Substitutions in a nanobody designed against an antibiotic biosynthesis monooxygenase

The target is an antibiotic biosynthesis monooxygenase from Actinomycetota, or possibly one domain of it: MIIVSGFLRVDPSQRGAYLEAALDVIRAARAASGCLDFCLSADPLEEDRINIVEHWESLESVEAFRGSGPSEDQQSTITEASVTQHEIASSISLT

The starting binder is a 123-residue nanobody: QLQLQESGPGLVKPSETLSLTCTVSGGSVITSGTYWGWIRQPPGKGLEWIGDINYRGRTNYNPSLENRVTISVDTSKNQFSLKLSSVTAADTAVYYCARVNYIGGFRNSNGVRGQGTLVTVSS

Structure prediction before any mutation:
């Protein structure tokens, strides 16, 4: 199983617009085969920060989605990115 | 230090195929989660993403170009390439190869990029 997590930074004045543009991406990802969760969220403390969590059944499922998402390149908006893909060895439920 | 270098002819005749190679040094094309891409800038215009490929051969293409573009990777040479068929004067541009990452579903090609090579389509 794959977890993709981290954050993006954008100009604080553009964060709302960035997240609004991301709604169609979030809907598409959550409908995609093998997506277990997909989230982009405004950080409650840092106004320039967007937190990312993605959970996928397999590498194949996440790679299939990456080619099918919106074609809009948002390079000029992102000022920093720190996002890592993790291969998960085991999971336990805390609930 | 990861570096990308474009190579190929700077002049291509109309209706022929534009062919470029990118050589990766200081790192490997065999990198999980990374795509290797081509972008171009026509004279007086902005950057246009052409497409990208991962080391397994999975490709993503700009829909406006997809019927003319082929991107390939050669992991044994640490290279990836672009072929753009049936070129016209509109394909005259500076062509760049770049590292591409998909972050939160969006394409990010701000990172490592080659110096660019001018390709002119002319008789």
């Amino acid at each position: 199983m794959i977890i993709v997590s981290g954050f993006l930074r954008v100009d604080p004045s553009q964060r709302g617009a960035y997240l609004e543009a991301a709604l169609d991406v979030i809907r598409a990802a959550r409908a995609a085969s093998g997506c277990l969760d997909f989230c982009l969220s405004a950080d409650p403390l840092e106004e320039d920060r967007i937190n990312i969590v993605e959970h996928w059944e397999s590498l194949e499922s996440v790679e299939a989605f990456r080619g099918s998402g919106p074609s809009e390149d948002q390079q000029s908006t992102i000022t920093e990115a720190s996002v890592t893909q993790h291969e998960i060895a085991s999971s336990i439920s805390l609930t | 230090q990861l570096q990308l270098q474009e190579s190929g002819p700077g002049l291509v005749k109309p209706s022929e195929t534009l062919s470029l190679t990118c050589t990766v040094s200081g790192g490997s094309v065999i990198t999980s989660g990374t795509y290797w891409g081509w972008i171009r800038q026509p004279p007086g215009k902005g950057l246009e993403w052409i497409g990208d490929i991962n080391y397994r051969g999975r490709t993503n293409y700009n829909p406006s170009l997809e019927n003319r573009v082929t991107i390939s990777v050669d992991t044994s040479k640490n290279q990836f390439s672009l072929k753009l068929s049936s070129v016209t004067a509109a394909d005259t541009a500076v062509y760049y190869c770049a590292r591409v990452n998909y972050i939160g579903g969006f394409r990010n090609s701000n990172g490592v990029r080659g110096q660019g090579t001018l390709v002119t389509v002319s008789s």

The site combines hydrophobic target residues, including L8, V25, F38, L40 and I52, with a helical stretch around E63 and R66 and the largely polar loop from G69 to S76. Initially, the binder's CDR2 meets the helical stretch, while CDR3 reaches the hydrophobic residues and the loop. Numbering is sequential along each chain and follows no antibody scheme. All structures and binding effects here are inferred by computation, not observed.

The first variant carries G105N, replacing a CDR3 glycine that grazes target V25, F38, E54, F65 and P70. Once this substitution is made, the binder is predicted to grip far more loosely than its parent, meaning the best design so far. No reliable pose emerges, perhaps because the loop in this setting needs glycine's small size or flexibility. The starting design is kept.

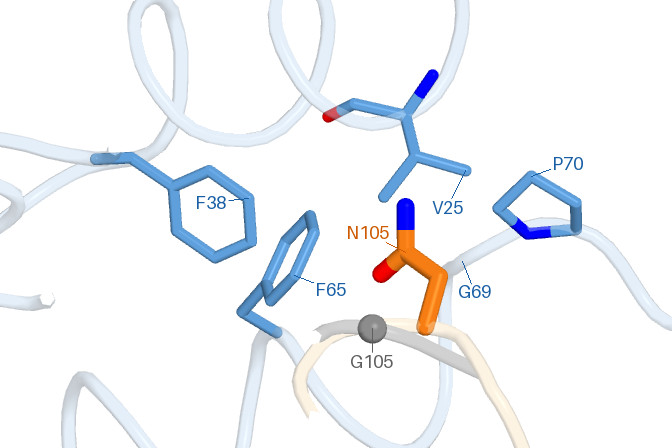
G105N is overlaid on the parent's pose near target V25, F38 and F65, with the old residue gray, the new one orange and target residues blue. In every panel, a dashed line is a polar contact in that particular model; the text goes by what most predictions agree on, which may be fewer bonds.

G104V/R107N/S109N alters a glycine lying against target F38, L40 and I52, an arginine hydrogen-bonded to the backbone of target S71, and a serine bonded to target D73 and Q75. Owing to these substitutions, the modelled complex weakens greatly, and they are dropped. Its geometry is uncertain, so crowding by valine and loss of hydrogen bonds both remain possible causes.

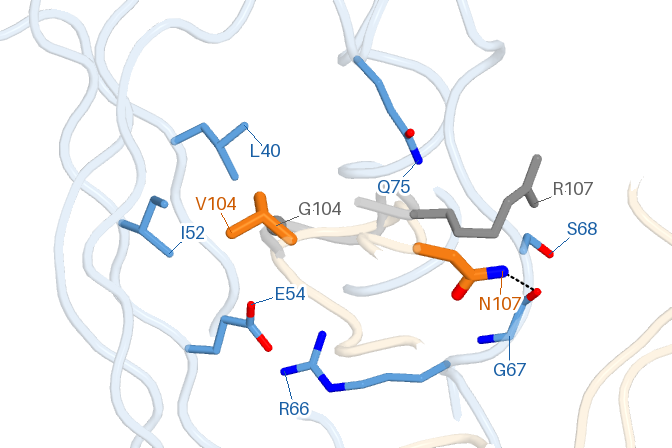
R107N and G104V are shown with target L40, I52, R66 and Q75.

F106M replaces a CDR3 ring resting on target Y18, A22, V25 and Q74. Its effect on this binder is to raise predicted affinity. Methionine keeps those partners and adds target A21, suggesting that a flexible hydrophobic chain follows this surface better than a rigid ring. This variant becomes the parent.

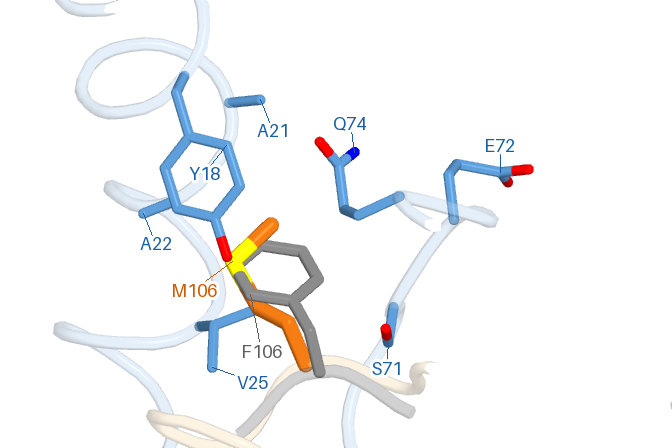
F106M is shown with target Y18, A21, A22, V25 and Q74.

N110Q lengthens a CDR3 amide that touches target Q75 and hydrogen-bonds to its backbone. The variant is predicted to bind about as tightly as the parent. Glutamine loses the bond and only brushes target Q74, so that bond probably contributes little. N110 is retained.

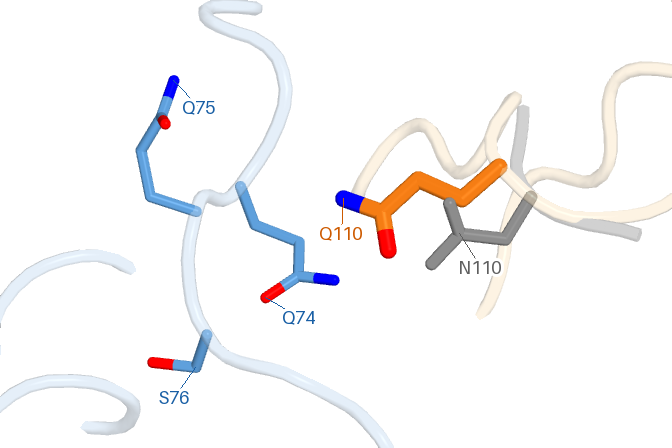
N110Q is shown beside target Q74, Q75 and S76.

S32R/Y102F changes a CDR1 serine with no steady partner and a CDR3 tyrosine lying on target R66 and G67. Once both are made, the binder is expected to grip more tightly. The pose shifts: R32 forms a salt bridge with target E87, F102 stays on target R66, and binder I103 gains target I78, A81 and a backbone hydrogen bond to Q75, while binder M106 leaves target A22. The charge pair is a plausible contributor, although neither substitution is tested alone. Both are carried forward.

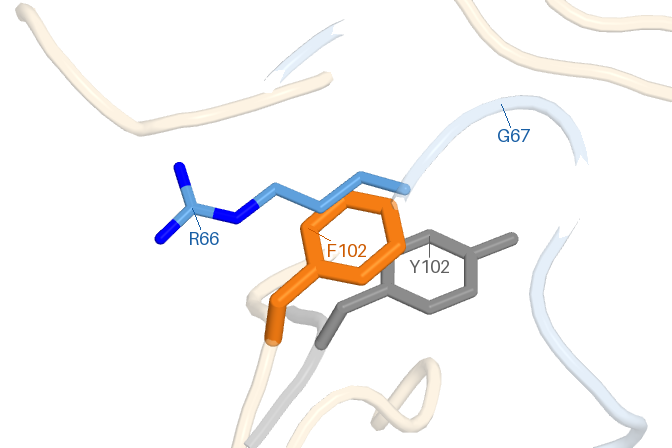
Y102F is shown with target R66 and G67.

In R58I/N101Q/G105N, the old CDR2 arginine hydrogen-bonds to the backbone of target E63, N101 has no steady contact, and G105 skims target residues including F65 and G69. Owing to this combination, the predicted complex strengthens, and the variant becomes the parent. I58 still touches target E63, Q101 remains unengaged, and N105 nestles against target F65, R66 and G69 while hydrogen-bonding to S68. Binder Y35, W49 and N54 gain target R66, S71 and E63 respectively, and I103 gives up its recent gains. G105N was strongly unfavorable in the starting design, so its accommodation apparently depends on the accompanying or intervening substitutions.

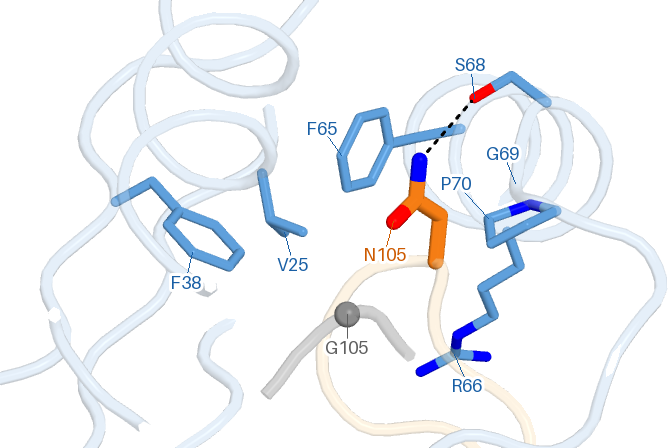
G105N is shown with target F65, R66, S68 and G69.

R32E/N60S/N105P replaces the binder's partners for target E87, G67 and S68 respectively. The effect is to lower computed affinity sharply, and the parent stands. In a shifted pose, E32 lies near the like-charged target E63, S60 bonds to the backbone of target G67, and P105 moves onto target F38 and L40. Binder R56 loses its salt bridge to target E60, and I103 leaves target L8 and I52. Charge repulsion and proline's constrained backbone may both contribute.

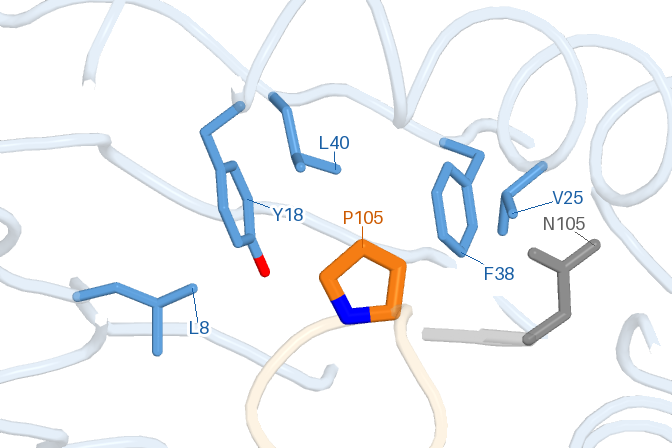
N105P is shown near target F38 and L40, with the parent overlaid on the new pose.

Y35N/R56L/G104R changes a tyrosine on target R66, an arginine paired with target E60 and E63, and a glycine close to target F38. This variant is predicted to bind far less tightly and is discarded. It has no dependable pose, but removing a charge partner from an acidic patch and placing arginine near hydrophobic residues could each be costly.

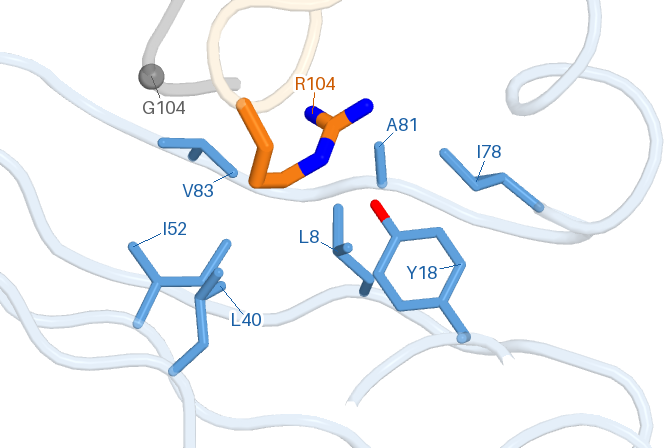
G104R is shown with target L8, Y18, L40 and I52.

N54Y/N60Y/N105S exchanges three asparagines, which meet target E63, G67 and S68 respectively. With these substitutions made, the binder is expected to hold far more loosely, so the parent is unchanged. The variant cannot be placed with confidence. Two tyrosines may crowd the target helix, and serine may be too short to reproduce the contacts of N105.

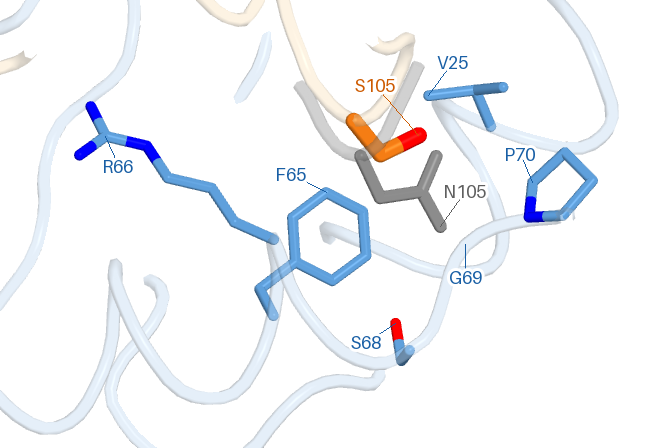
N105S is overlaid on the parent's pose beside target F65, R66 and S68.

G33A/I58E alters a CDR1 glycine in slight contact with target R66 and Q85, and the isoleucine against target E63. Owing to this pair, the modelled complex weakens greatly, and neither is kept. No trustworthy pose results, though repulsion between the new glutamate and target E63 is a reasonable suspicion.

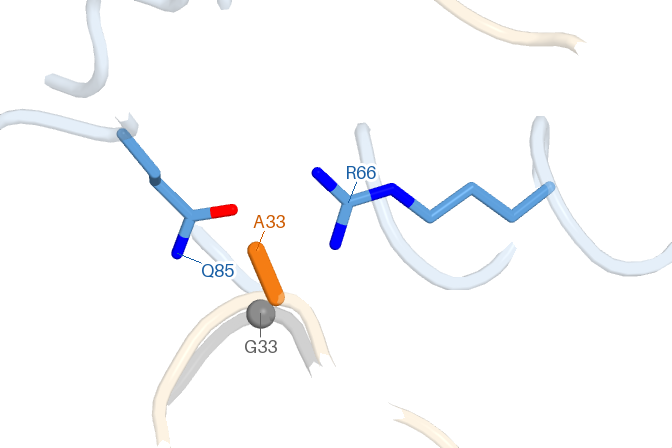
G33A is overlaid on the parent's pose near target R66 and Q85.

M106L/S109N replaces the methionine on target V25 and the serine hydrogen-bonded to target D73. Together they lower predicted affinity steeply and are set aside. There is no reliable pose to explain why such conservative changes cost so much, although the fit may be sensitive to side-chain shape.

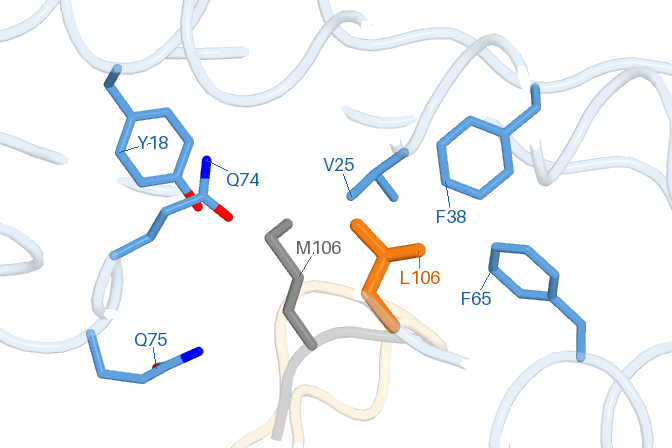
M106L is shown with target Y18, V25, F38 and Q74.

N105I acts alone on the asparagine that touches target F65, R66 and G69 and bonds to S68. The variant is predicted to bind far less tightly than the parent, and N105 stays. The pose is unresolved, but isoleucine cannot form a side-chain hydrogen bond, and its branching next to the backbone probably suits this loop poorly.

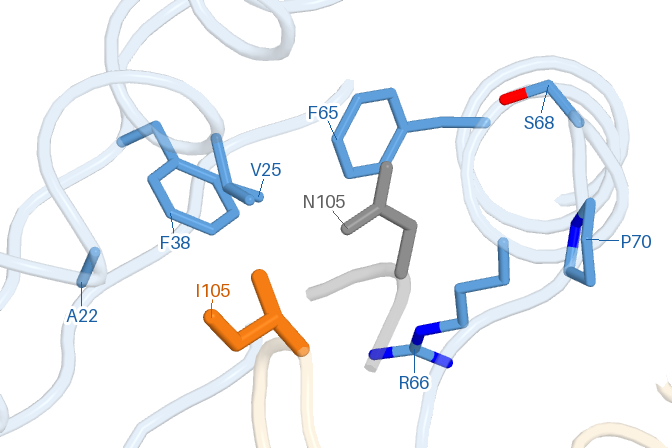
N105I is shown with target V25, F65, R66 and S68.

F102L/G104L changes the ring on target R66 and the glycine that grazes target F38, E54, F65 and R66. Once both leucines are in place, the predicted grip is looser, and the parent is retained. L102 keeps its partner, while L104 reaches target F38, L40 and I52 and bonds through its backbone to R66. However, binder I103 loses target L8 and I52, and Y35 loses target R66. The new contacts seem to come at the expense of more useful ones.

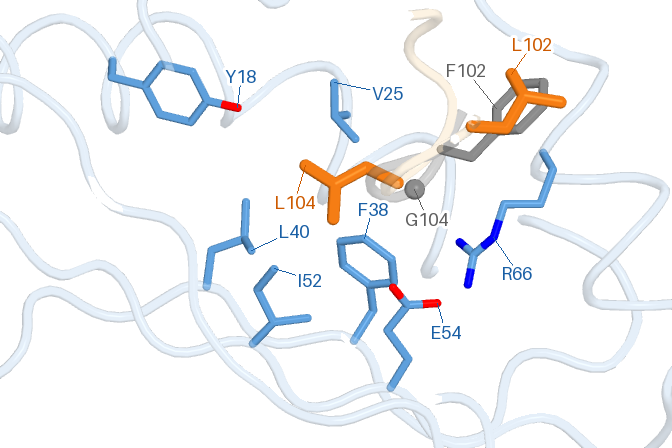
G104L and F102L are shown with target F38, L40, I52 and R66.

F102L/N105P/N108F replaces CDR3 residues that contact target R66, S68 and Q75 respectively. Owing to these changes, the computed complex weakens severely, and none is adopted. Without a credible pose the cause is unclear, though proline again removes the amide at 105 and restricts the backbone.

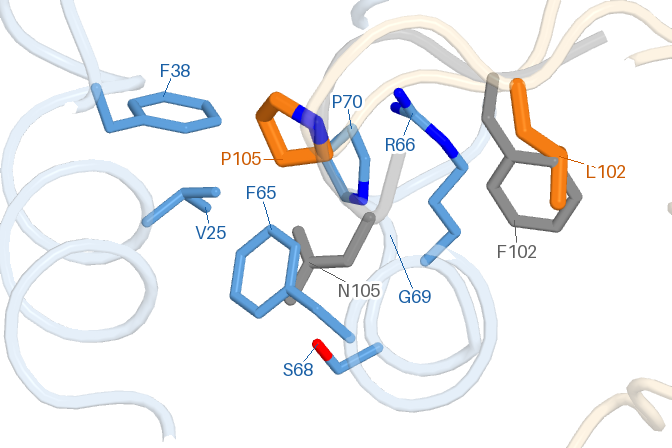
N105P and F102L are shown with target F38, F65, R66 and S68.

N60Y/G104A enlarges the asparagine on target G67 and the glycine near target F38. The result is much lower predicted affinity, leaving the parent in place. Y60 keeps its partner and bonds to the backbone of target E63, and A104 meets target F38 and L40. Binder R56, however, loses its salt bridge to target E60 and its close fit against L59 and E63, which may outweigh the gains.

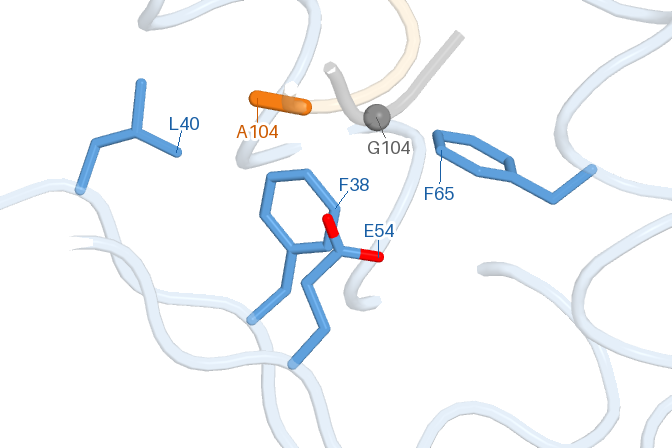
G104A is shown with target F38, L40, E54 and F65.

N105H/R107N/S109K changes three hydrogen-bonding residues: N105 bonds to target S68, R107 to the target backbone at P70 and Q74, and S109 to target D73. The variant is expected to bind far less tightly and is not kept. It finds no convincing pose, suggesting that any attraction between lysine and target D73 cannot make up for disturbing these bonds.

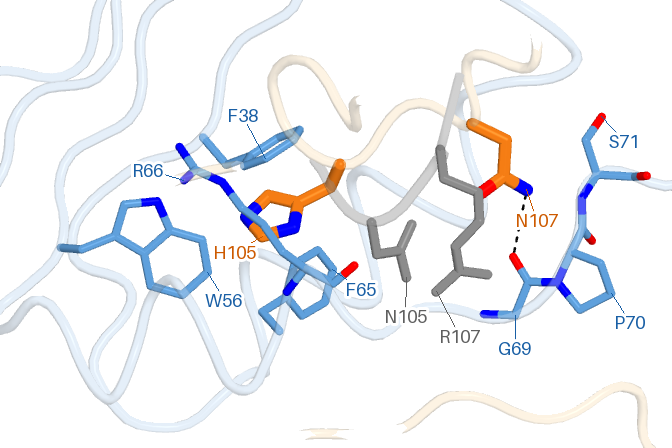
N105H and R107N are shown with target F65, R66, P70 and S71.

N54Y/G104A/N105G replaces the asparagines bonded to target E63 and S68 and adds a methyl group near target F38. Once these substitutions are made, the binder is predicted to grip far more loosely, and the parent remains. Y54 touches target E63 without a hydrogen bond, A104 meets target L40 and I52, and G105 makes only glancing contacts. Binder R56 again loses target L59 and E60, so weaker anchoring along the helix is a likely reason.

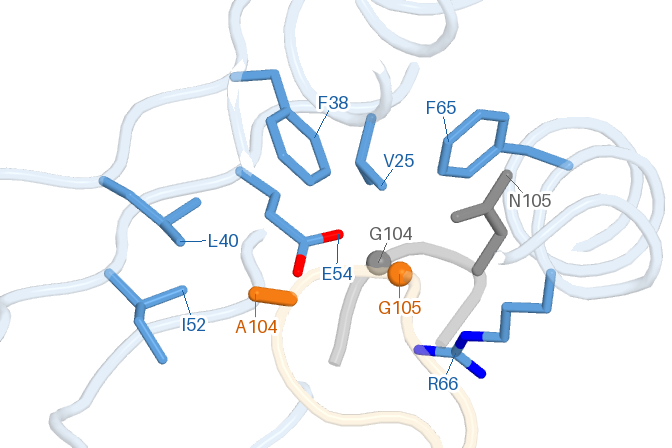
N105G and G104A are shown with target F38, L40, I52 and F65.

The best design overall is S32R/R58I/N101Q/Y102F/G105N/F106M, which is predicted to bind far better than the starting nanobody, with moderate confidence in its modelled interface. Its sequence is: QLQLQESGPGLVKPSETLSLTCTVSGGSVITRGTYWGWIRQPPGKGLEWIGDINYRGITNYNPSLENRVTISVDTSKNQFSLKLSSVTAADTAVYYCARVQFIGNMRNSNGVRGQGTLVTVSS

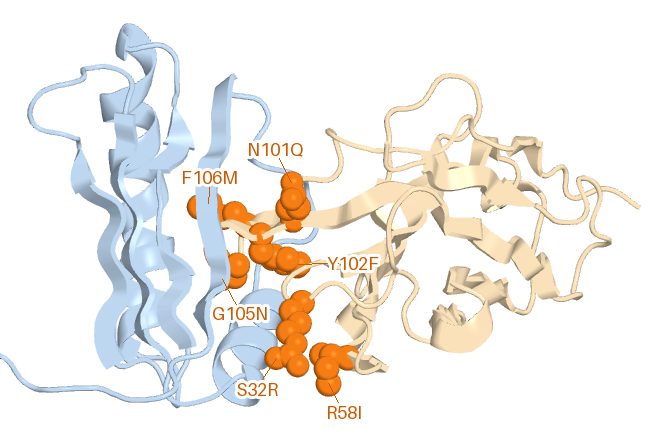
The final complex is shown with the target pale blue, the binder pale orange and side chains that differ from the start as orange spheres.

The predictions favor a binder that meets this target's acidic residues with arginine, at position 32 for target E87 and at 56 for target E60 and E63, supported by a hydrogen bond from binder N54. They favor aromatic rings at 35 and 102 against target R66, isoleucine at 103 against target L8 and I52, and flexible methionine at 106 against target V25. Polar contacts complete the interface: binder N105, in this sequence context, bonds to target S68, R107 to the target loop's backbone, and S109 to target D73.

The predictions disfavor isoleucine at 105 and, on the less direct evidence of combined substitutions, acidic residues at 32 or 58, tyrosine at 54 or 60, and every replacement tried for G104. Added hydrophobic contact from 104 appears to be a poor trade when it disturbs binder R56 or I103.